# Substitutions in a minibinder against a Brevundimonas NTF2 family protein

The target was a nuclear transport factor 2 family protein from Brevundimonas.

Target sequence: MIAAALISALTVCEPGAVARTAAEAVDAFMAAYNARDLAAAEAVISPGARIGLGAGLQMTGADLIGNYRTHIFLTEPAYVMRPLQQLAVGDTVAQTEAFTGGPQGTFTGLTVYRVKDGCIVEMSVNT

Starting minibinder: MIIELLSEFFDVLQEFAKGGGRKKDVDYLKKKLDDFDSDKPDEIEEIKEQLDKLANDKDPDDLEDEVLTILELLIEIVAPDPEPPFFDD

Folding the sequences together gives this model.
Amino acid sequence: MIAAALISALTVCEPGAVARTAAEAVDAFMAAYNARDLAAAEAVISPGARIGLGAGLQMTGADLIGNYRTHIFLTEPAYVMRPLQQLAVGDTVAQTEAFTGGPQGTFTGLTVYRVKDGCIVEMSVNT
Amino acid sequence: MIIELLSEFFDVLQEFAKGGGRKKDVDYLKKKLDDFDSDKPDEIEEIKEQLDKLANDKDPDDLEDEVLTILELLIEIVAPDPEPPFFDD
Repeated sequence: MIAAALISALTVCEPGAVARTAAEAVDAFMAAYNARDLAAAEAVISPGARIGLGAGLQMTGADLIGNYRTHIFLTEPAYVMRPLQQLAVGDTVAQTEAFTGGPQGTFTGLTVYRVKDGCIVEMSVNT
Repeated sequence: MIIELLSEFFDVLQEFAKGGGRKKDVDYLKKKLDDFDSDKPDEIEEIKEQLDKLANDKDPDDLEDEVLTILELLIEIVAPDPEPPFFDD
């Protein structure tokens, strides 16, 4: 039996808790998002991550997870991200992505992720 | 054409990250940039300069910063600005 207080740390990405490369963390995020697996997404995105969504829009990783929980995972089930090509250098992952099935149609972009100790700590989405 | 340009950059940058990059691959990317129609010619020239730096720098400790600099400049020339649908207002 596991105490509830200790289990609550399993739903938050803690640096170093999961041994994985930067590329593996981004791949896990892609899989979690496309599977609508909120717990898995929360386990790979730091709650304090700096998230940039185009020109000037910034939020935290916790804000992004909240948006998944209250909106995208509920109301946009067909909206998926398809990785096209990935470049990983050190803690940086650049990835071209196609976004399909959403209300704005199909478009592509370049996302740059920063990963620290297995957790995404920065994401810059540029479409 | 923007996705094709990015794909060619990723192919070359990945080879440099593995230690296998070649100056002729940098020359190829610079030619692709000459053919790319952009309203940001200063950023295009800076990418060319950073590609030359990448090709001539023998210090592997510089690699991540040099690739990141090139990626940031690529963002400037390829990302107009449709807002992603993470927020539905």

Every structure and effect described here came from computational prediction of the interface, not from measurement.

## A79Q

We began in the binder's C-terminal loop, where Ala79 rested against the target's Asn126. Replacing it with glutamine was predicted to be neutral. Gln79 met the same residue, so the longer, polar side chain apparently added little, and the starting design remained the parent sequence.

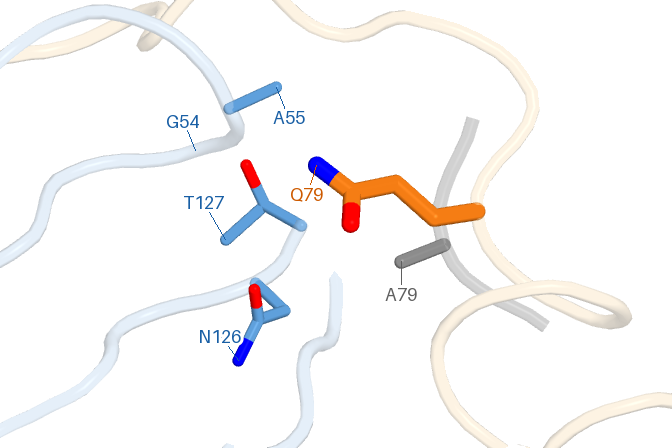
A79Q near the target's Asn126 and Thr127, with the old side chain in gray, the new one in orange and target residues in blue. Here and below, any dashes link polar atoms that lie close in one sampled model; the description keeps to bonds found in a majority of the models.

## F87V

Further along that loop, Phe87 lay against the target's Met59 and Asn67. With valine there, computed binding stayed about level. Val87 found no lasting partner and the binder shifted, suggesting that the ring's contacts were dispensable.

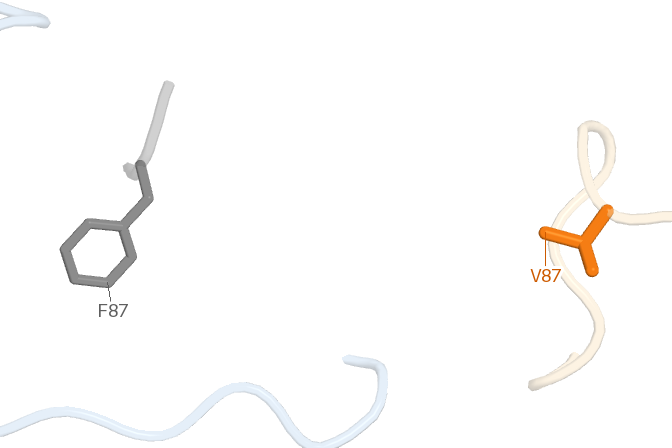
F87V, with the old binder laid onto the new pose and no target residue close enough to draw.

## E64W, E83W and F86M

Glu64, in the binder's fourth helix, touched the target's Val89 and Gly90 and hydrogen-bonded to Thr92 and the Asp91 backbone. In the loop, Glu83 met the target's Leu57, while Phe86 met Leu53, Leu64 and Val125. This mutant ranked far lower and had no reliable docking arrangement. Losing the glutamate's hydrogen bonds or accommodating bulky tryptophans could have contributed.

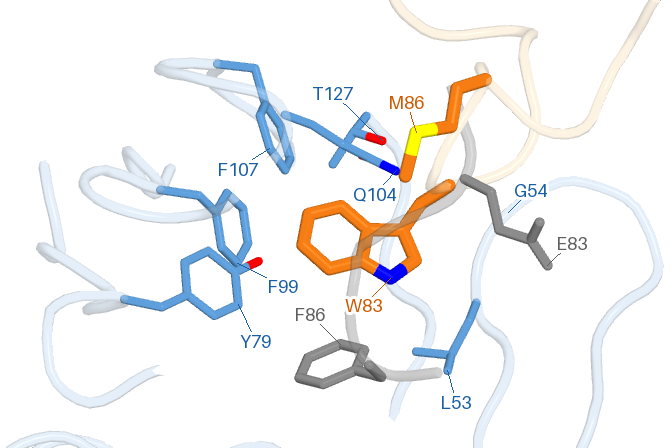
F86M and E83W laid onto the earlier pose, near the target's Leu53, Tyr79 and Phe107.

## L71H, P82D and F86L

Leu71, in the fourth helix, sat against the target's Ala94. In the loop, Pro82 grazed the target's Thr127, and Phe86 had the hydrophobic partners we just saw. Predicted affinity decreased sharply, leaving the binder's placement uncertain. A polar histidine may have suited the nonpolar surface at Ala94 poorly, though it was not tested alone.

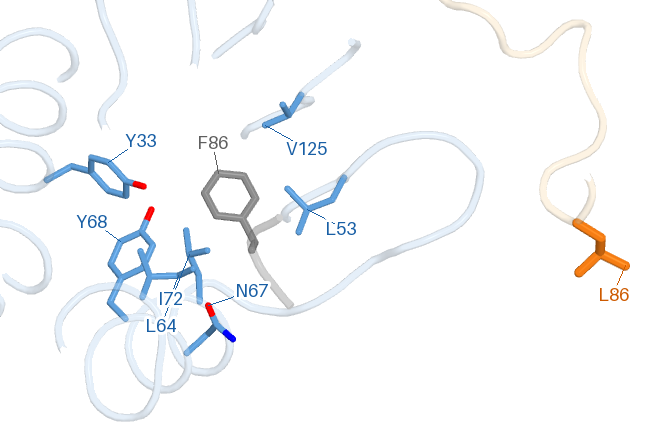
F86L laid onto the earlier pose, near the target's Leu53, Leu64 and Val125.

## I3E, V67A and A79I

Ile3, in the binder's first helix, contacted the target's Thr108. Val67, in the fourth, contacted Val89, and the loop's Ala79 contacted Asn126. The mutant was expected to be a much weaker binder, and no convincing complex emerged. Charging one hydrophobic side chain and trimming another plausibly eroded the helices' packing.

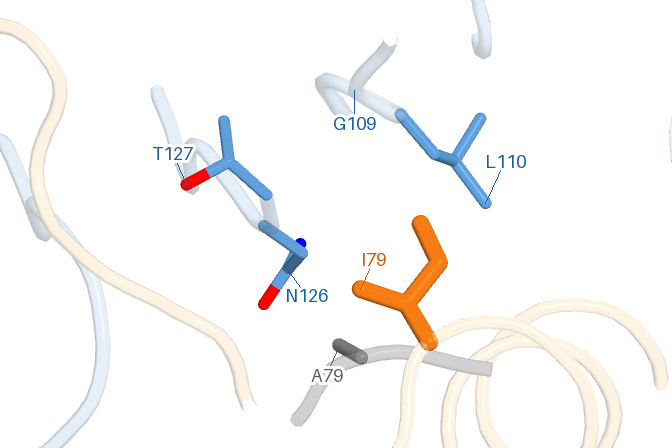
A79I beside the target's Leu110, Asn126 and Thr127.

## I3T, F10V and P82T

Phe10, in the first helix, spread across the target's strands, touching Gln85, Gln86, Leu87, Ala94, Gln95, Thr96 and Leu110. It was replaced along with Ile3, on the target's Thr108, and Pro82, at the edge of Thr127. Computed binding went down.

Val10 reached only Gln85, and Thr3 only brushed Thr108. New hydrogen bonds, including one from the binder's Thr82 backbone to Thr127, did not compensate. The missing ring was a likely cause, though not an isolated one.

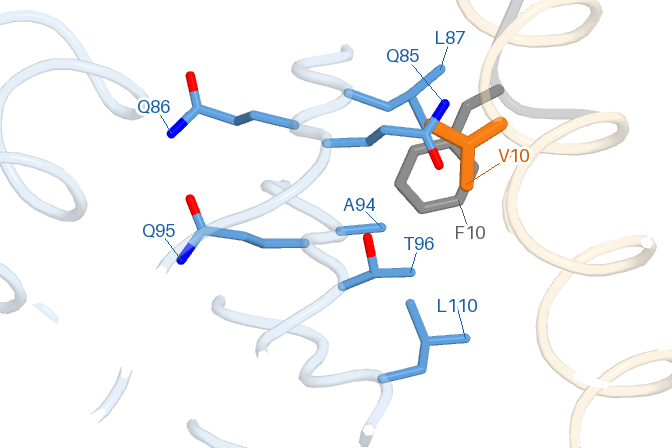
F10V over the target's Gln85, Leu87, Ala94 and Thr96.

## F86R

Here Phe86 alone, the loop residue on the target's Leu53, Leu64 and Val125, became arginine. The ranking hardly moved. Arg86 only skimmed the target's Tyr79 and Gln104, while the binder's Phe87 picked up Ile72 and its helices gained contacts with Thr96 and Val89. Such adjustments may have offset the loss, and the ring at position 86 looked replaceable.

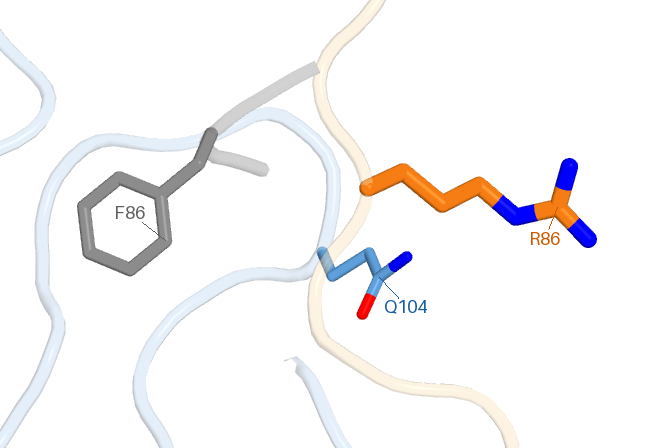
F86R near the target's Gln104, with the old binder laid onto the new pose.

## L71I

Leu71, the fourth-helix residue on the target's Ala94, was exchanged for its isomer. The substitution was predicted to be beneficial. Ile71 kept Ala94 and also reached Leu87. Elsewhere, the binder's Ile3 gained Leu84 and Thr96, and its Val78 gained Asn126. Branching nearer the backbone probably fitted this hydrophobic surface more closely and helped seat both helices. This mutant became the parent sequence.

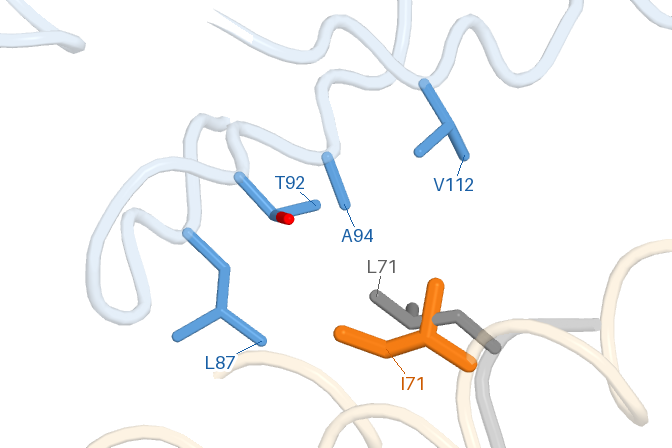
L71I among the target's Leu87, Thr92, Ala94 and Val112.

## D11K, L68F and I75S

Asp11, in the first helix, hydrogen-bonded to the target's Gln85. In the fourth helix, Leu68 covered the target's Val89 and Thr92, and Ile75 covered Val112 and Asn126. Together, the substitutions lowered predicted affinity.

Lys11 lost the hydrogen bond, Phe68 traded Val89 for Arg114, and the small, polar Ser75 made only glancing contact. The binder's Ile3 also left Leu84. Any of these losses might have mattered.

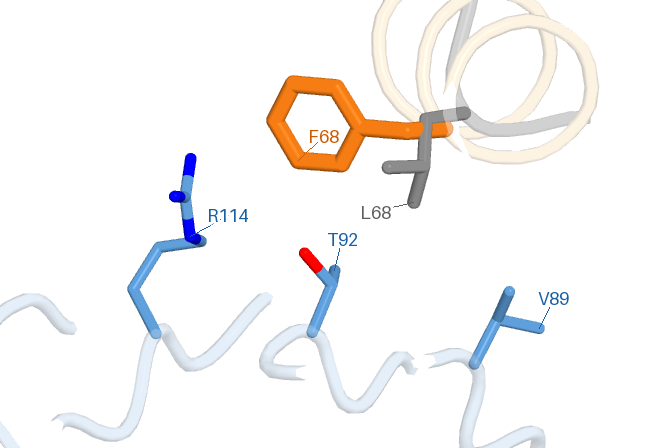
L68F beside the target's Val89, Thr92 and Arg114.

## F10S

Next, serine alone replaced Phe10, whose ring spanned the target's strands from Gln85 to Leu110. The change was predicted to be severely deleterious, and the binder could not be placed with confidence. A small hydroxyl side chain presumably left that broad patch uncovered, which pointed to Phe10 as an anchor.

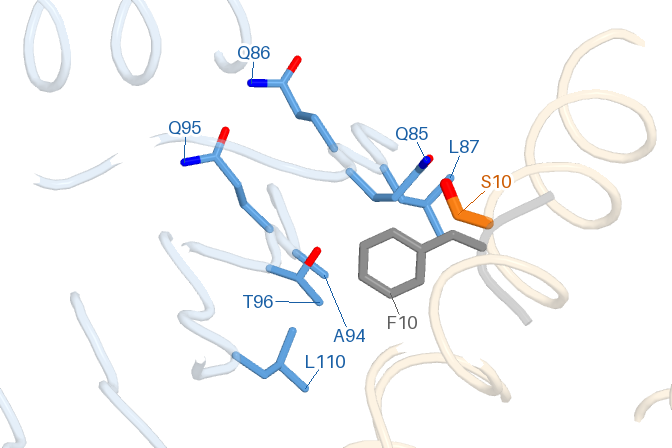
F10S over the target's Gln85, Leu87, Thr96 and Leu110.

## P84F

In the parent sequence, the loop's Pro84 had no persistent contact with the target. Phenylalanine there left predicted affinity essentially unchanged, and was not kept. The ring reached the target's Leu53, Val125 and Thr127, but the binder's Val78 lost Asn126, so gain and loss may have cancelled.

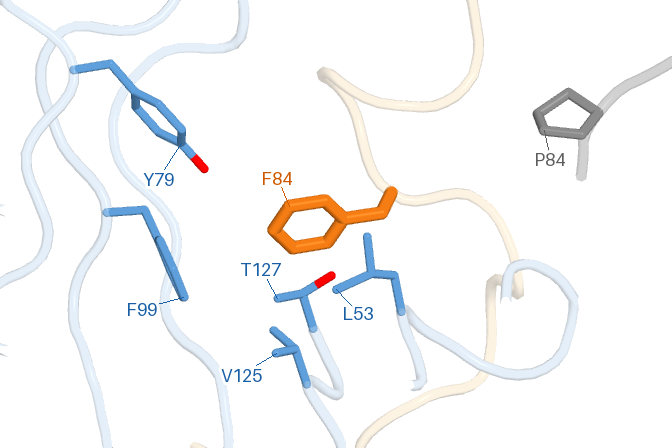
P84F near the target's Leu53, Val125 and Thr127, with the old binder laid onto the new pose.

## F10I

We returned to Phe10 and its patch around the target's Leu87 and Thr96, this time with isoleucine. The mutant ranked lower. Ile10 held Gln85, Gln86 and Leu87 but missed Ala94, Gln95, Thr96 and Leu110. The binder's Asp11 lost its hydrogen bond to Gln85, and Ser7 switched its own to Thr96. Hydrophobicity alone seemed insufficient without the ring's reach.

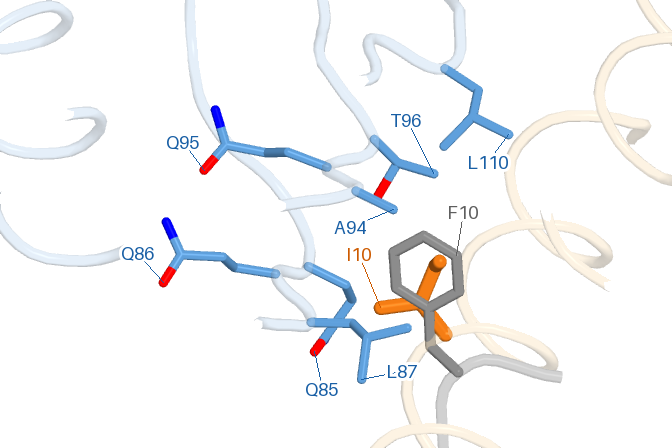
F10I over the target's Gln85, Leu87, Ala94 and Leu110.

## F10P, L68F and E83L

This mutant altered Phe10 on the target's strands, Leu68 on Val89 and Thr92, and the loop's Glu83, which by then had no stable partner. Computed binding fell steeply, with no dependable model of the complex. Proline both removes the ring and tends to break helices, making it the likeliest contributor.

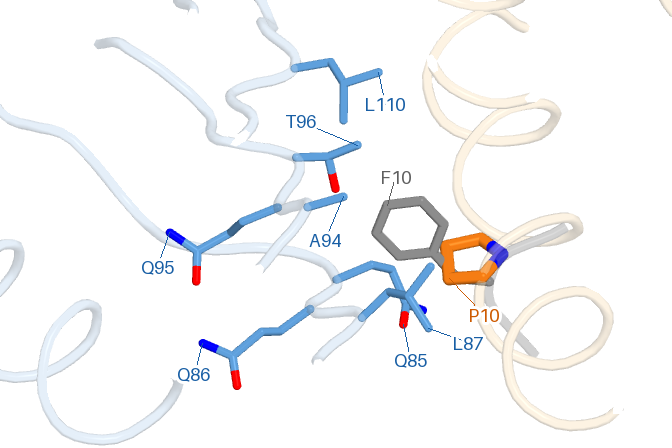
F10P facing the target's Gln85, Leu87 and Thr96.

## I3S, S7L and L74I

In the first helix, Ile3 lay on the target's Leu84, Thr96 and Thr108, and Ser7 hydrogen-bonded to Gln85. Leu74, in the fourth, lightly touched the target's Leu110. The combination was predicted to be strongly deleterious.

The binder shifted. Ser3 retained only Thr108, Leu7 pressed on Gln85 without the hydrogen bond, and Ile74 made no regular contact. Lost packing at position 3 and added bulk at position 7 may have unseated the first helix.

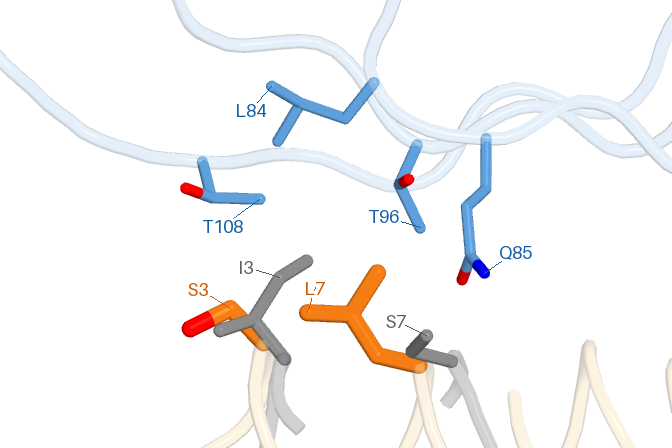
I3S and S7L beside the target's Leu84, Gln85, Thr96 and Thr108.

## F10L, V67Q and L74F

Phe10, on the target's strands, changed along with two fourth-helix residues: Val67, which skirted the target's Leu87 and Val89, and Leu74, which skirted Leu110. A far weaker binder was expected, and its position was unresolved. This fitted a need for the ring at position 10, although the other substitutions could have shared the blame.

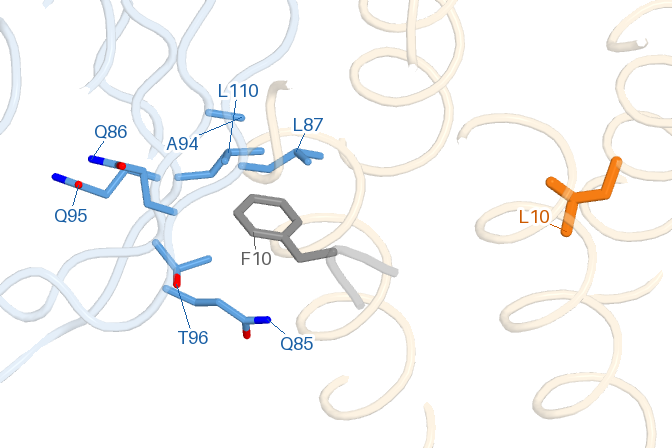
F10L laid onto the earlier pose, over the target's Leu87, Ala94 and Thr96.

## F10D, L13A and E64D

Here the binder's Phe10 and Leu13, which both touched the target's Leu87, were replaced together with Glu64, which touched Val89. Predicted affinity dropped a long way, and no trustworthy pose remained. Burying aspartate where the ring had been would probably be costly, and alanine offered Leu87 less cover.

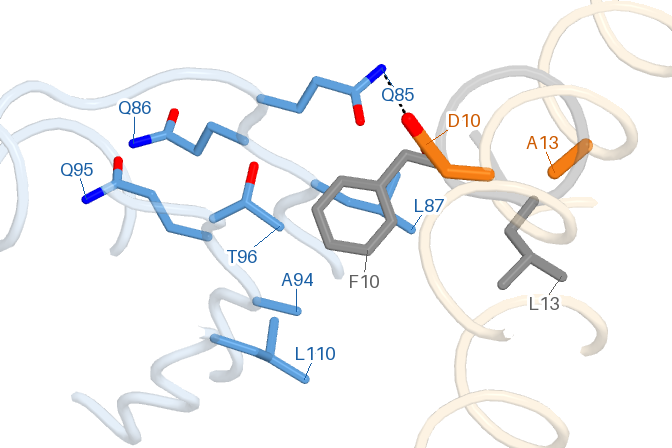
F10D and L13A near the target's Gln85, Leu87 and Ala94.

## S7G, A17L and P84F

In the first helix, Ser7 hydrogen-bonded to the target's Gln85 and Ala17 just reached Val89, while the loop's Pro84 had no steady partner. Computed binding went up, and this mutant became the parent sequence.

Gly7 bonded to Gln85 through its backbone, Leu17 settled against Val89, and Phe84 met the target's Leu53. Since P84F had been neutral alone, the helix substitutions or the combination probably mattered. Leucine's longer hydrophobic reach was an attractive but unproven explanation.

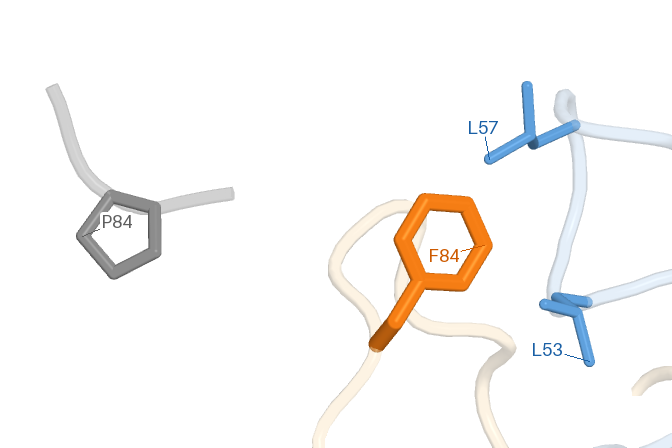
P84F near the target's Leu53 and Leu57, with the old binder laid onto the new pose.

## L68V

Leu68, against the target's Val89 and Thr92, was shortened to valine. The effect was predicted to be neutral, so leucine stayed. Val68 kept Val89 and lost Thr92, while the binder's Ile71 gained Val112, perhaps balancing the exchange.

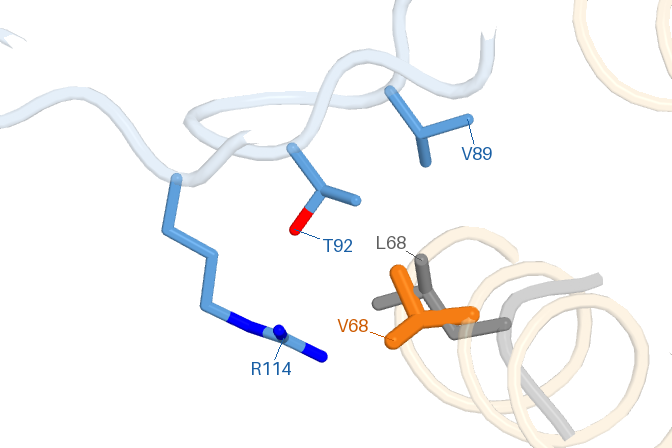
L68V beside the target's Val89, Thr92 and Arg114.

## What this target wants from a binder

The best design carried S7G, A17L, L71I and P84F. It ranked far higher than the start, and its interface was predicted with confidence.

Final sequence: MIIELLGEFFDVLQEFLKGGGRKKDVDYLKKKLDDFDSDKPDEIEEIKEQLDKLANDKDPDDLEDEVLTIIELLIEIVAPDPEFPFFDD

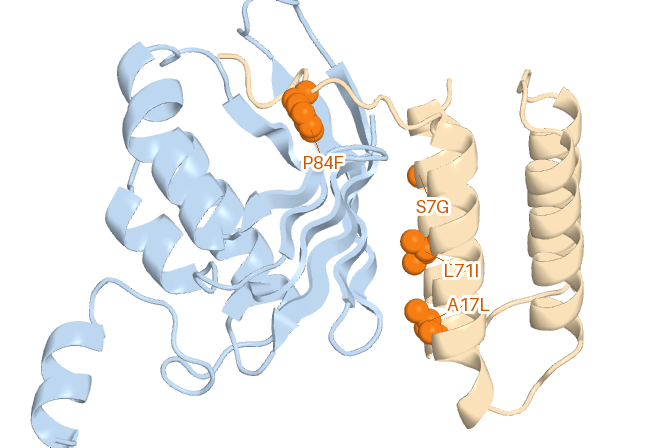
The final complex, with the target in pale blue, the binder in pale orange and side chains that differ from the start as orange spheres.

The predictions favored two helices laying hydrophobic side chains across the target's strands. The clearest preferences were phenylalanine at binder position 10, spanning the patch around Leu87, Ala94 and Thr96, and isoleucine at position 71, against Ala94.

With less direct evidence, they favored nonpolar residues around that core: Ile3 near the target's Leu84 and Thr108, Leu13 on Leu87, Leu17 and Leu68 on Val89, and Ile75 on Leu110 and Val112. A small residue at position 7 and aspartate at 11 supplied hydrogen bonds to the target's Gln85. The loop was more forgiving, since single substitutions at 79, 84, 86 and 87 were all about neutral.

Above all, the predictions argued against smaller, polar or helix-breaking replacements for Phe10. Mutants that put polar residues at binder positions 3, 67, 71 or 75 also ranked lower, though each carried other substitutions too.